Designing a minibinder against a Nocardia DUF3558 protein

The starting design was an 82-residue minibinder that laid its third helix across the strands of its target, a DUF3558 domain-containing protein from Nocardia. All structures and outcomes here were computed, and none was measured.

Target: MFDPCTWIDDATLSKLGYAPESRARSLADIHGEYTFLSCEYKSPDSVYSLNIMSGNRTMAEGRAKFTSDGDQIQDTTIDGRQAMIVREKAGDFCSVVVQDKVGYIDFDRSIASFLITSGPVPERCSGIVDLVKEILPRVGNN

Starting design: SRERIREFIKNPFFRARLRELLERMEKAKSKEEAELVYFEIQILIKQFGRYVSPPDEPPVEIPSPMPDEEFLKFLREALKEV

Predicted starting complex, target first:
């Protein structure tokens, strides 16, 4: 299982606009039916938060959950991996979900739009695929 | 769907994180800080439910995107039940 807190170096995080010192293990469950590890990163101004989860839920199970939640799902391929871009019904959240051997990796980004006081709020998925492409080589072949 | 949060609190990572966020909420020194901490509480509930709930279970409803005192009271009371 990919551990999202240990595989992404500080230089990559800084390049993507996230503060390396914000790295924090957000959630984990290794004893339940669905096991996962997740890590949270924030931009220095806290406007962007990135949650990266690695777990054993399959792409099909993930799709069923996103569909049940009312999310908008766009199928795609990223660097040869089956992927979904998920625009969440709940608001300023965008996920890119990428197939992995055990399950999937979820790159879920939130935008704290209430903190944006000048200029337009970015589209929720803007730039997220490029971000995923920068991180995926660090994960290896899982 | 609010009752689902009581099940989430049984997980020690969720419980510890929620307790930390509620403490930060009480110590918030500005409206913007309170709104950010509340946003983090929403993320926590959404993310945990996304990863642990069965595909056919409806999502946990959050009553407001902005701080909601009745919901925060519910969360504090639910933590005391552990």
């Amino acid at each position: 299982m990919f551990d999202p807190c240990t595989w992404i170096d500080d230089a990559t995080l800084s390049k993507l606009g996230y503060a390396p010192e914000s790295r924090a293990r957000s959630l984990a469950d290794i004893h339940g039916e669905y096991t996962f590890l997740s890590c949270e990163y924030k931009s220095p101004d806290s406007v962007y938060s990135l949650n990266i989860m690695s777990g054993n839920r399959t792409m099909a199970e993930g799709r069923a959950k996103f569909t049940s939640d009312g999310d908008q799902i766009q199928d795609t391929t990223i660097d040869g991996r089956q992927a979904m871009i998920v625009r969440e019904k709940a608001g300023d959240f965008c996920s890119v979900v990428v197939q992995d051997k055990v399950g999937y990796i979820d790159f879920d980004r939130s935008i704290a739009s209430f903190l944006i006081t000048s200029g337009p709020v970015p589209e929720r998925c803007s730039g997220i695929v490029d971000l995923v492409k920068e991180i995926l080589p660090r994960v290896g072949n899982n | 769907s609010r009752e689902r949060i009581r099940e989430f609190i049984k997980n020690p990572f969720f419980r510890a994180r929620l307790r930390e966020l509620l403490e930060r909420m009480e110590k918030a020194k500005s409206k913007e800080e309170a709104e950010l901490v509340y946003f983090e509480i929403q993320i926590l509930i959404k993310q945990f439910g996304r990863y642990v709930s069965p595909p056919d279970e409806p999502p946990v409803e959050i009553p407001s995107p902005m701080p909601d005192e009745e919901f925060l009271k519910f969360l504090r009371e639910a933590l005391k039940e552990v």

Along that helix, F39 packed among target F93, I111 and F114, while L44, F48 and Y51 covered target L27, F36 and M53. Binder K46 and R50 reached an acidic cluster formed by target E88, D106 and D108. The binder's second helix sat near target A28, and the loop after its third helix ran along target A64 to D69.

The first variant was Q47R/V52A/P59A. Q47 had hydrogen bonded to target N51 and D108, V52 had rested on target F36, and P59 on target D69. The variant was predicted to gain affinity and became the current lead. R47 formed a salt bridge with target D108, which binder R50 gave up, and hydrogen bonded to target S49. A52 made only glancing contact, and the A59 backbone bonded to target D69, perhaps helped by the amide hydrogen that proline lacks. No single substitution could be credited.

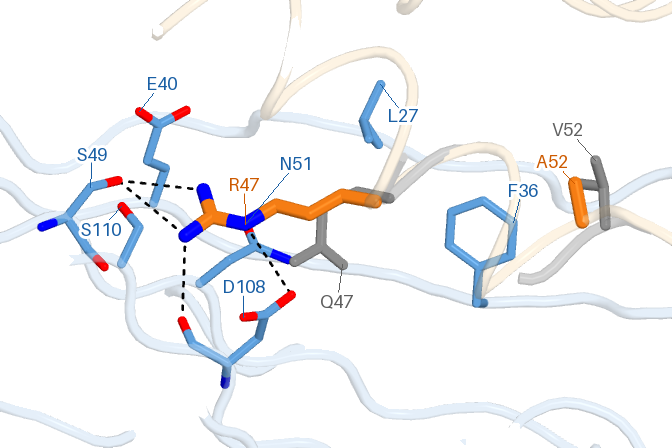
Q47R and V52A near target F36, S49, N51 and D108, with old side chains in gray, new ones in orange and target residues in blue. These views use one predicted model apiece and draw its polar contacts as dashes; the text follows the consensus of the predictions, so the two can differ.

E35K reversed the charge of a residue that only grazed target F114. The prediction flagged it as probably neutral for affinity, and the lead stood. K35 packed against F114, but that uncharged ring apparently had little preference between the two.

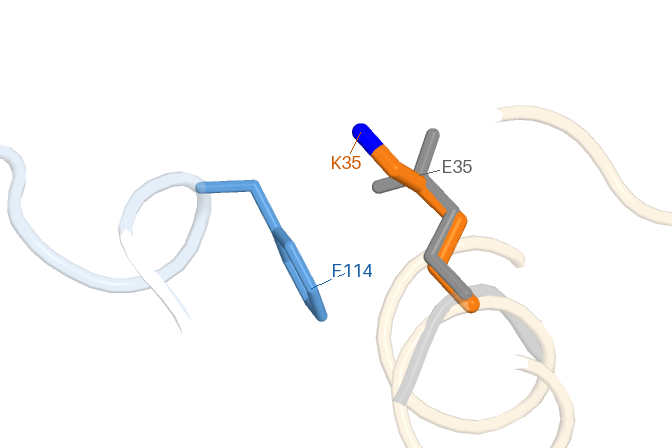
E35K beside target F114.

In K46T/D56Y/E57V, the old K46 had formed salt bridges with target E88 and D108 and lain against target F93. D56 had brushed target S68, and the E57 backbone had bonded to target K65 and S68. According to the structural model, the variant decreased binding, and it was dropped. T46 kept only the F93 contact, Y56 remained peripheral, and V57 kept only the bond to K65. The lost salt bridges were a plausible cause, though K46T was never tested alone.

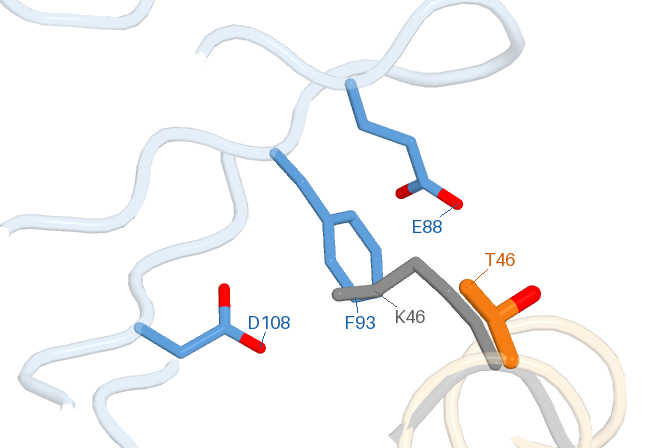
K46T with target E88, F93 and D108.

Y51R replaced a tyrosine that touched target L27, F36, M53 and D106 and hydrogen bonded to target N51. When it was tried, modelled binding fell, so the tyrosine stayed. R51 kept the F36, M53 and N51 contacts and formed salt bridges with target D106 and D108, but left L27, and binder P55 lost a backbone bond to target K65. The added charge pairs probably could not replace an aromatic ring on this partly hydrophobic surface.

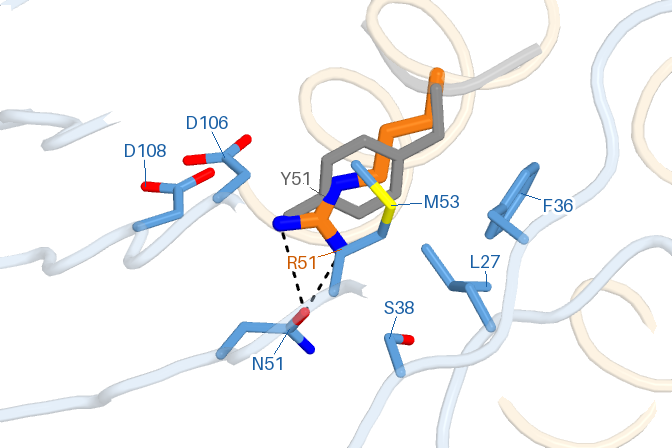
Y51R among target L27, F36, N51, M53, D106 and D108.

R47N shortened the arginine that engaged target S49, N51 and D108. Relative to the current lead, predicted binding improved, and this variant took its place. N47 only skimmed target L27, N51 and D108, but binder R50 recovered its salt bridge with D108, and binder R17 its bridge with target E40. R47 may have competed with neighboring basic residues for the same acids, so the earlier gain need not have come from the arginine.

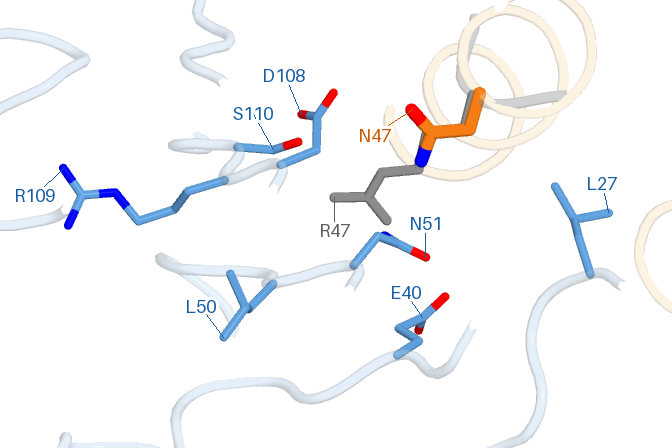
R47N with target L27, E40, N51 and D108.

D56N removed the charge from a loop residue at the fringe of target S68. The variant was expected to keep the lead's affinity and was not adopted. N56 was just as marginal, suggesting that this side chain contributed little.

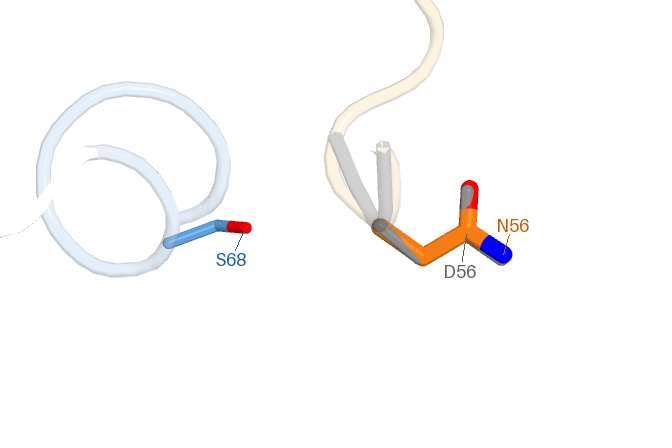
D56N beside target S68.

F14V trimmed a second-helix ring that lay on target L27. The computed verdict was little or no change in affinity, and F14 stayed. V14 scarcely reached L27, possibly at little cost because binder F13, L44, F48 and Y51 also covered that leucine.

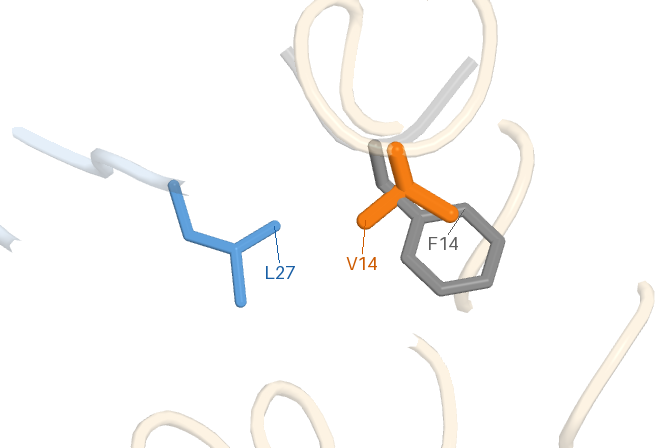
F14V beside target L27.

R50L replaced an arginine that formed salt bridges with target D71, E88, D106 and D108, hydrogen bonded to target S95 and leaned on target F66. In the model, binding decreased sharply, and the variant was set aside. L50 retained the F66 contact and a backbone bond to target R57, but none of the side chain's polar network. Binder N11, F13 and F14 also lost contacts. Leucine likely left the acidic cluster without its main countercharge.

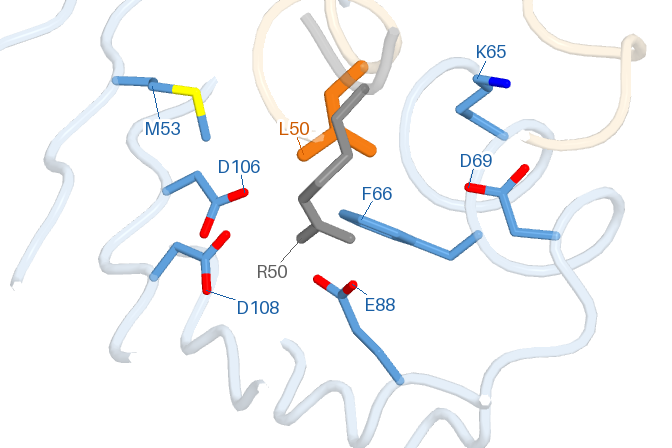
R50L with target F66, E88, D106 and D108.

S53A removed the hydroxyl from a loop residue whose backbone bonded to target R57. Modelled binding held steady, and the lead was unchanged. A53 made the same bond, which presumably had no need of the serine side chain.

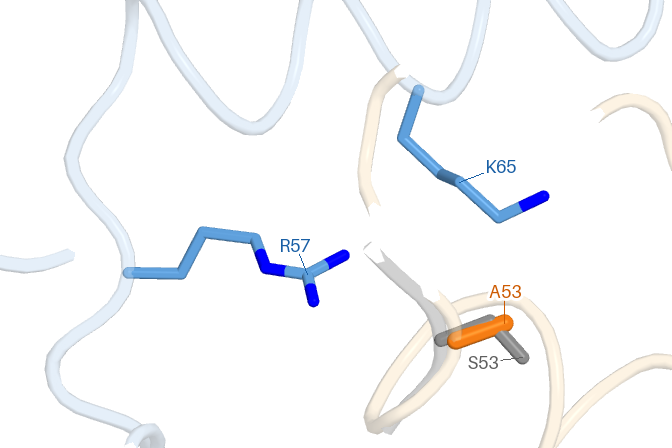
S53A with target R57 and K65.

E32L altered a third-helix residue in faint contact with target F114. Against the current lead, predicted binding was about the same, so E32 remained. L32 settled on target L115, a hydrophobic contact perhaps too peripheral to matter.

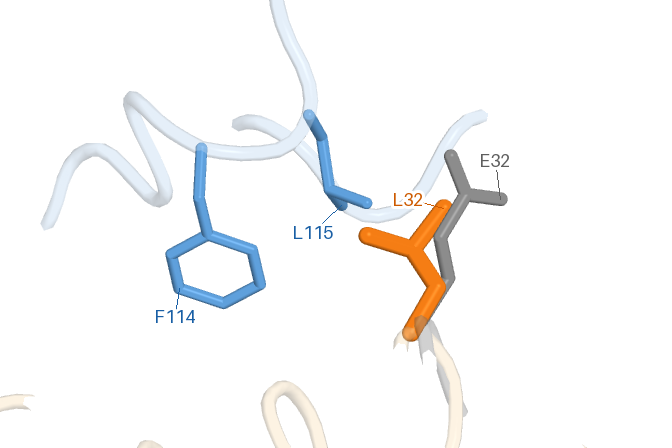
E32L with target F114 and L115.

F39K/L44F/R50A changed three positions in that helix. F39 had nestled among target F93, S110, I111, A112 and F114, L44 had covered target L27, and R50 had engaged the acidic cluster. The variant was predicted to lose a great deal of affinity and was discarded. K39 traded the ring's packing for a salt bridge with target D92 and a hydrogen bond to S110. F44 merely grazed target S26, and A50 kept only its backbone bond to target R57. Given R50L, losing the arginine probably contributed, but the three effects could not be separated.

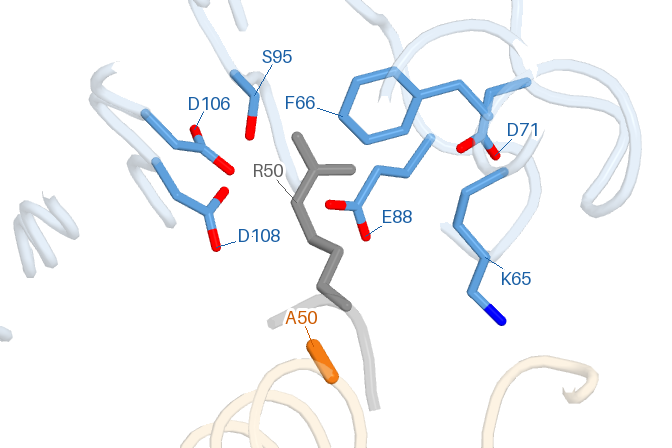
R50A with target D71, E88, S95, D106 and D108.

F13Y added a hydroxyl to the ring lying over target R25, L27 and A28. It registered in the prediction as likely neutral for affinity and was not kept. Y13 touched the same residues, and its hydroxyl apparently found no useful partner.

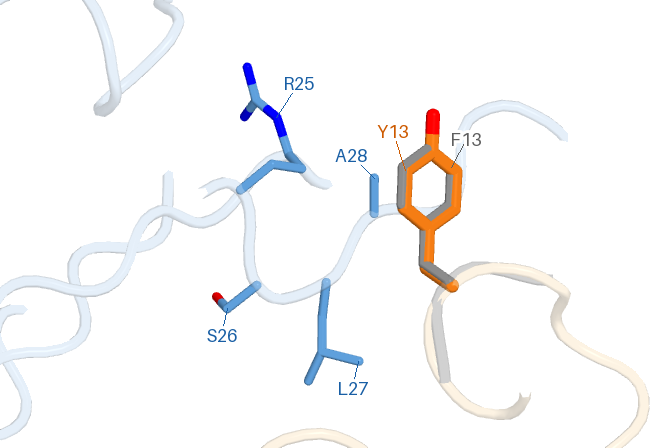
F13Y over target R25, S26, L27 and A28.

R50F put an aromatic ring in place of the arginine paired with target D71, E88, D106 and D108. According to the model, binding decreased greatly, and R50 was retained. F50 packed against target K65 and F66 but lost the salt bridges and the bonds to target S95 and R57. Together with leucine and alanine, it suggested that hydrophobic contact could not stand in for arginine's charge and hydrogen bonding.

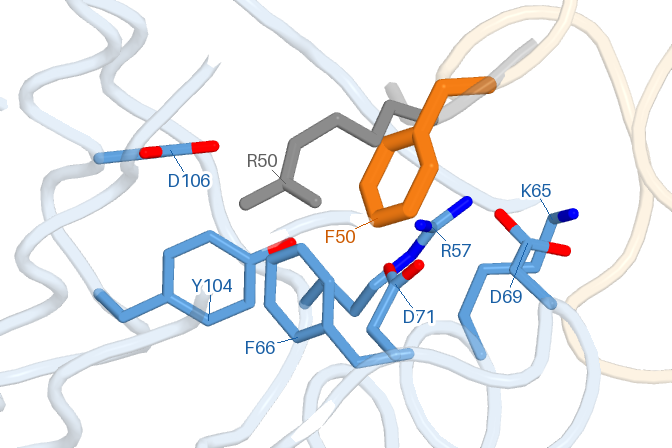
R50F with target R57, K65, F66, D71 and D106.

Before K46D/N47H/P55L, K46 had paired with target E88 and D108, and N47 had made little contact. P55 had rested on target Y34 and A64, with a backbone bond to target S68. With these substitutions, modelled binding dropped steeply, and the lead stood. D46 placed a negative charge beside E88 and D108, H47 touched target N51 and bonded to D108, and L55 lay on target R57 and E61 instead. Repulsion at position 46 was a likely contributor, consistent with the milder loss in the variant containing neutral T46, although neither variant isolated it.

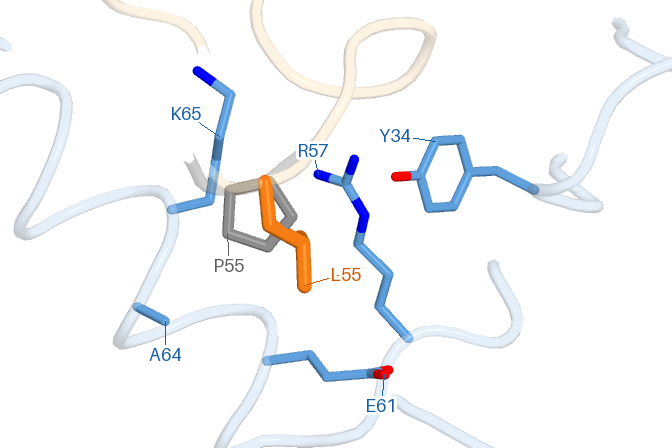
P55L with target Y34, R57, E61, A64 and K65.

F48M exchanged the ring on target L27 and F36 for a flexible hydrophobic chain. Relative to the current lead, computed binding improved, and the substitution was carried forward. M48 kept both partners. Elsewhere, binder Q42 gained contact with target F93 and a bond to the backbone of target A90, and binder P55 reached target R57. Methionine may have let the helix seat better, though its own contacts did not explain the gain.

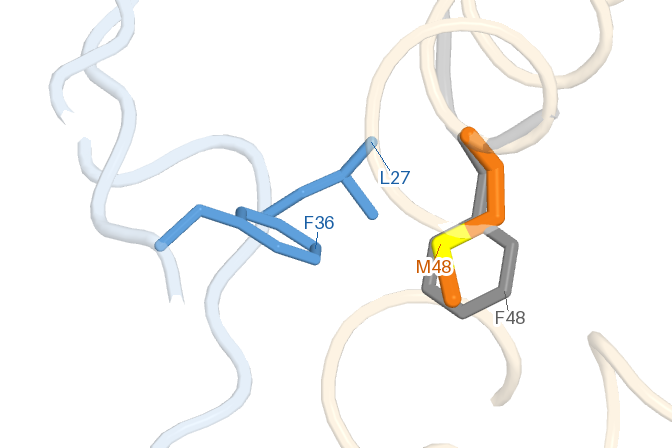
F48M against target L27 and F36.

E32L was tried again in the new lead, where E32 now lay against target L115. The variant was predicted to keep about the same affinity and was not adopted. L32 touched target F114 and L115, while binder Q42 lost its new contacts. Once more, extra hydrophobic contact at this edge seemed to bring no net benefit.

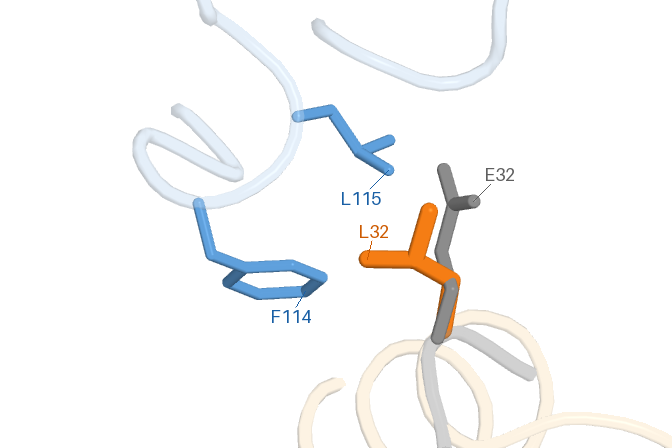
E32L beside target F114 and L115.

In N11K/F13W/E32F, the old N11 had bonded to the backbone of target A28, F13 had covered target R25, L27 and A28, and E32 had touched target L115. The prediction flagged a loss of affinity, and the variant was left behind. K11 lay against target D29 without the A28 bond, W13 spread over target S26 to D29, and F32 hardly reached target F114. Binder F14 left L27, and binder Q42 again lost its contacts. The bulkier tryptophan may have shifted the second helix, but no substitution could be singled out.

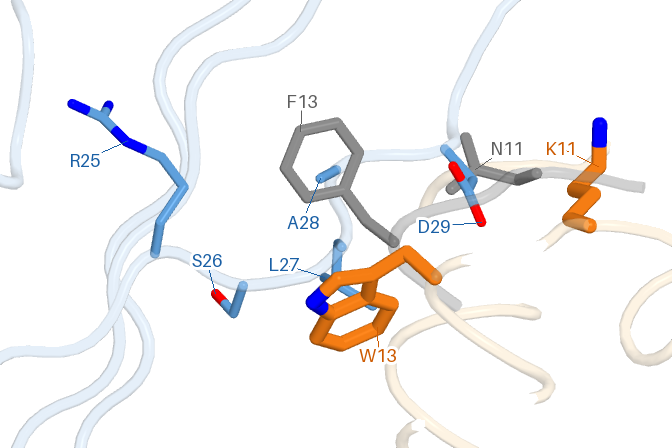
F13W and N11K along target R25, S26, L27, A28 and D29.

The best design overall was the lead established by F48M, which differed from the start by Q47N/F48M/V52A/P59A. It was predicted to bind far better than the starting design, and its interface was modelled with confidence.

Final design: SRERIREFIKNPFFRARLRELLERMEKAKSKEEAELVYFEIQILIKNMGRYASPPDEPAVEIPSPMPDEEFLKFLREALKEV

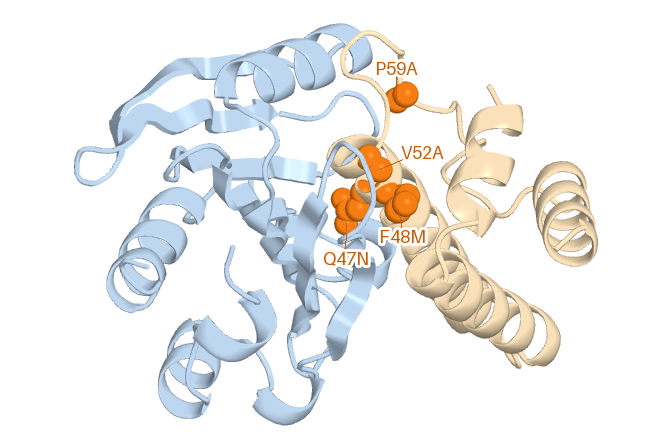
The final complex, with the target in pale blue, the binder in pale orange and the side chains that differ from the start as orange spheres.

Above all, the predictions favored positive charge facing the target's acidic cluster: arginine at binder position 50 for target D71, E88, D106 and D108 and, on less direct evidence, lysine at 46. Further positive charge nearby was not rewarded, since asparagine outdid arginine at 47 and tyrosine outdid it at 51. Over target L27 and F36, the predictions preferred methionine to phenylalanine at binder position 48, beside the aromatic Y51. The best design also kept F39 in the patch around target F93 and F114, and P55 in a loop held by backbone hydrogen bonds, though both were changed only in combinations, as were the alanines at 52 and 59. The single substitutions at binder positions 13, 14, 32, 35, 53 and 56 made little predicted difference. The predictions argued most strongly against a hydrophobic residue at 50 and, more tentatively, against an acid at 46 or a charged residue at 39.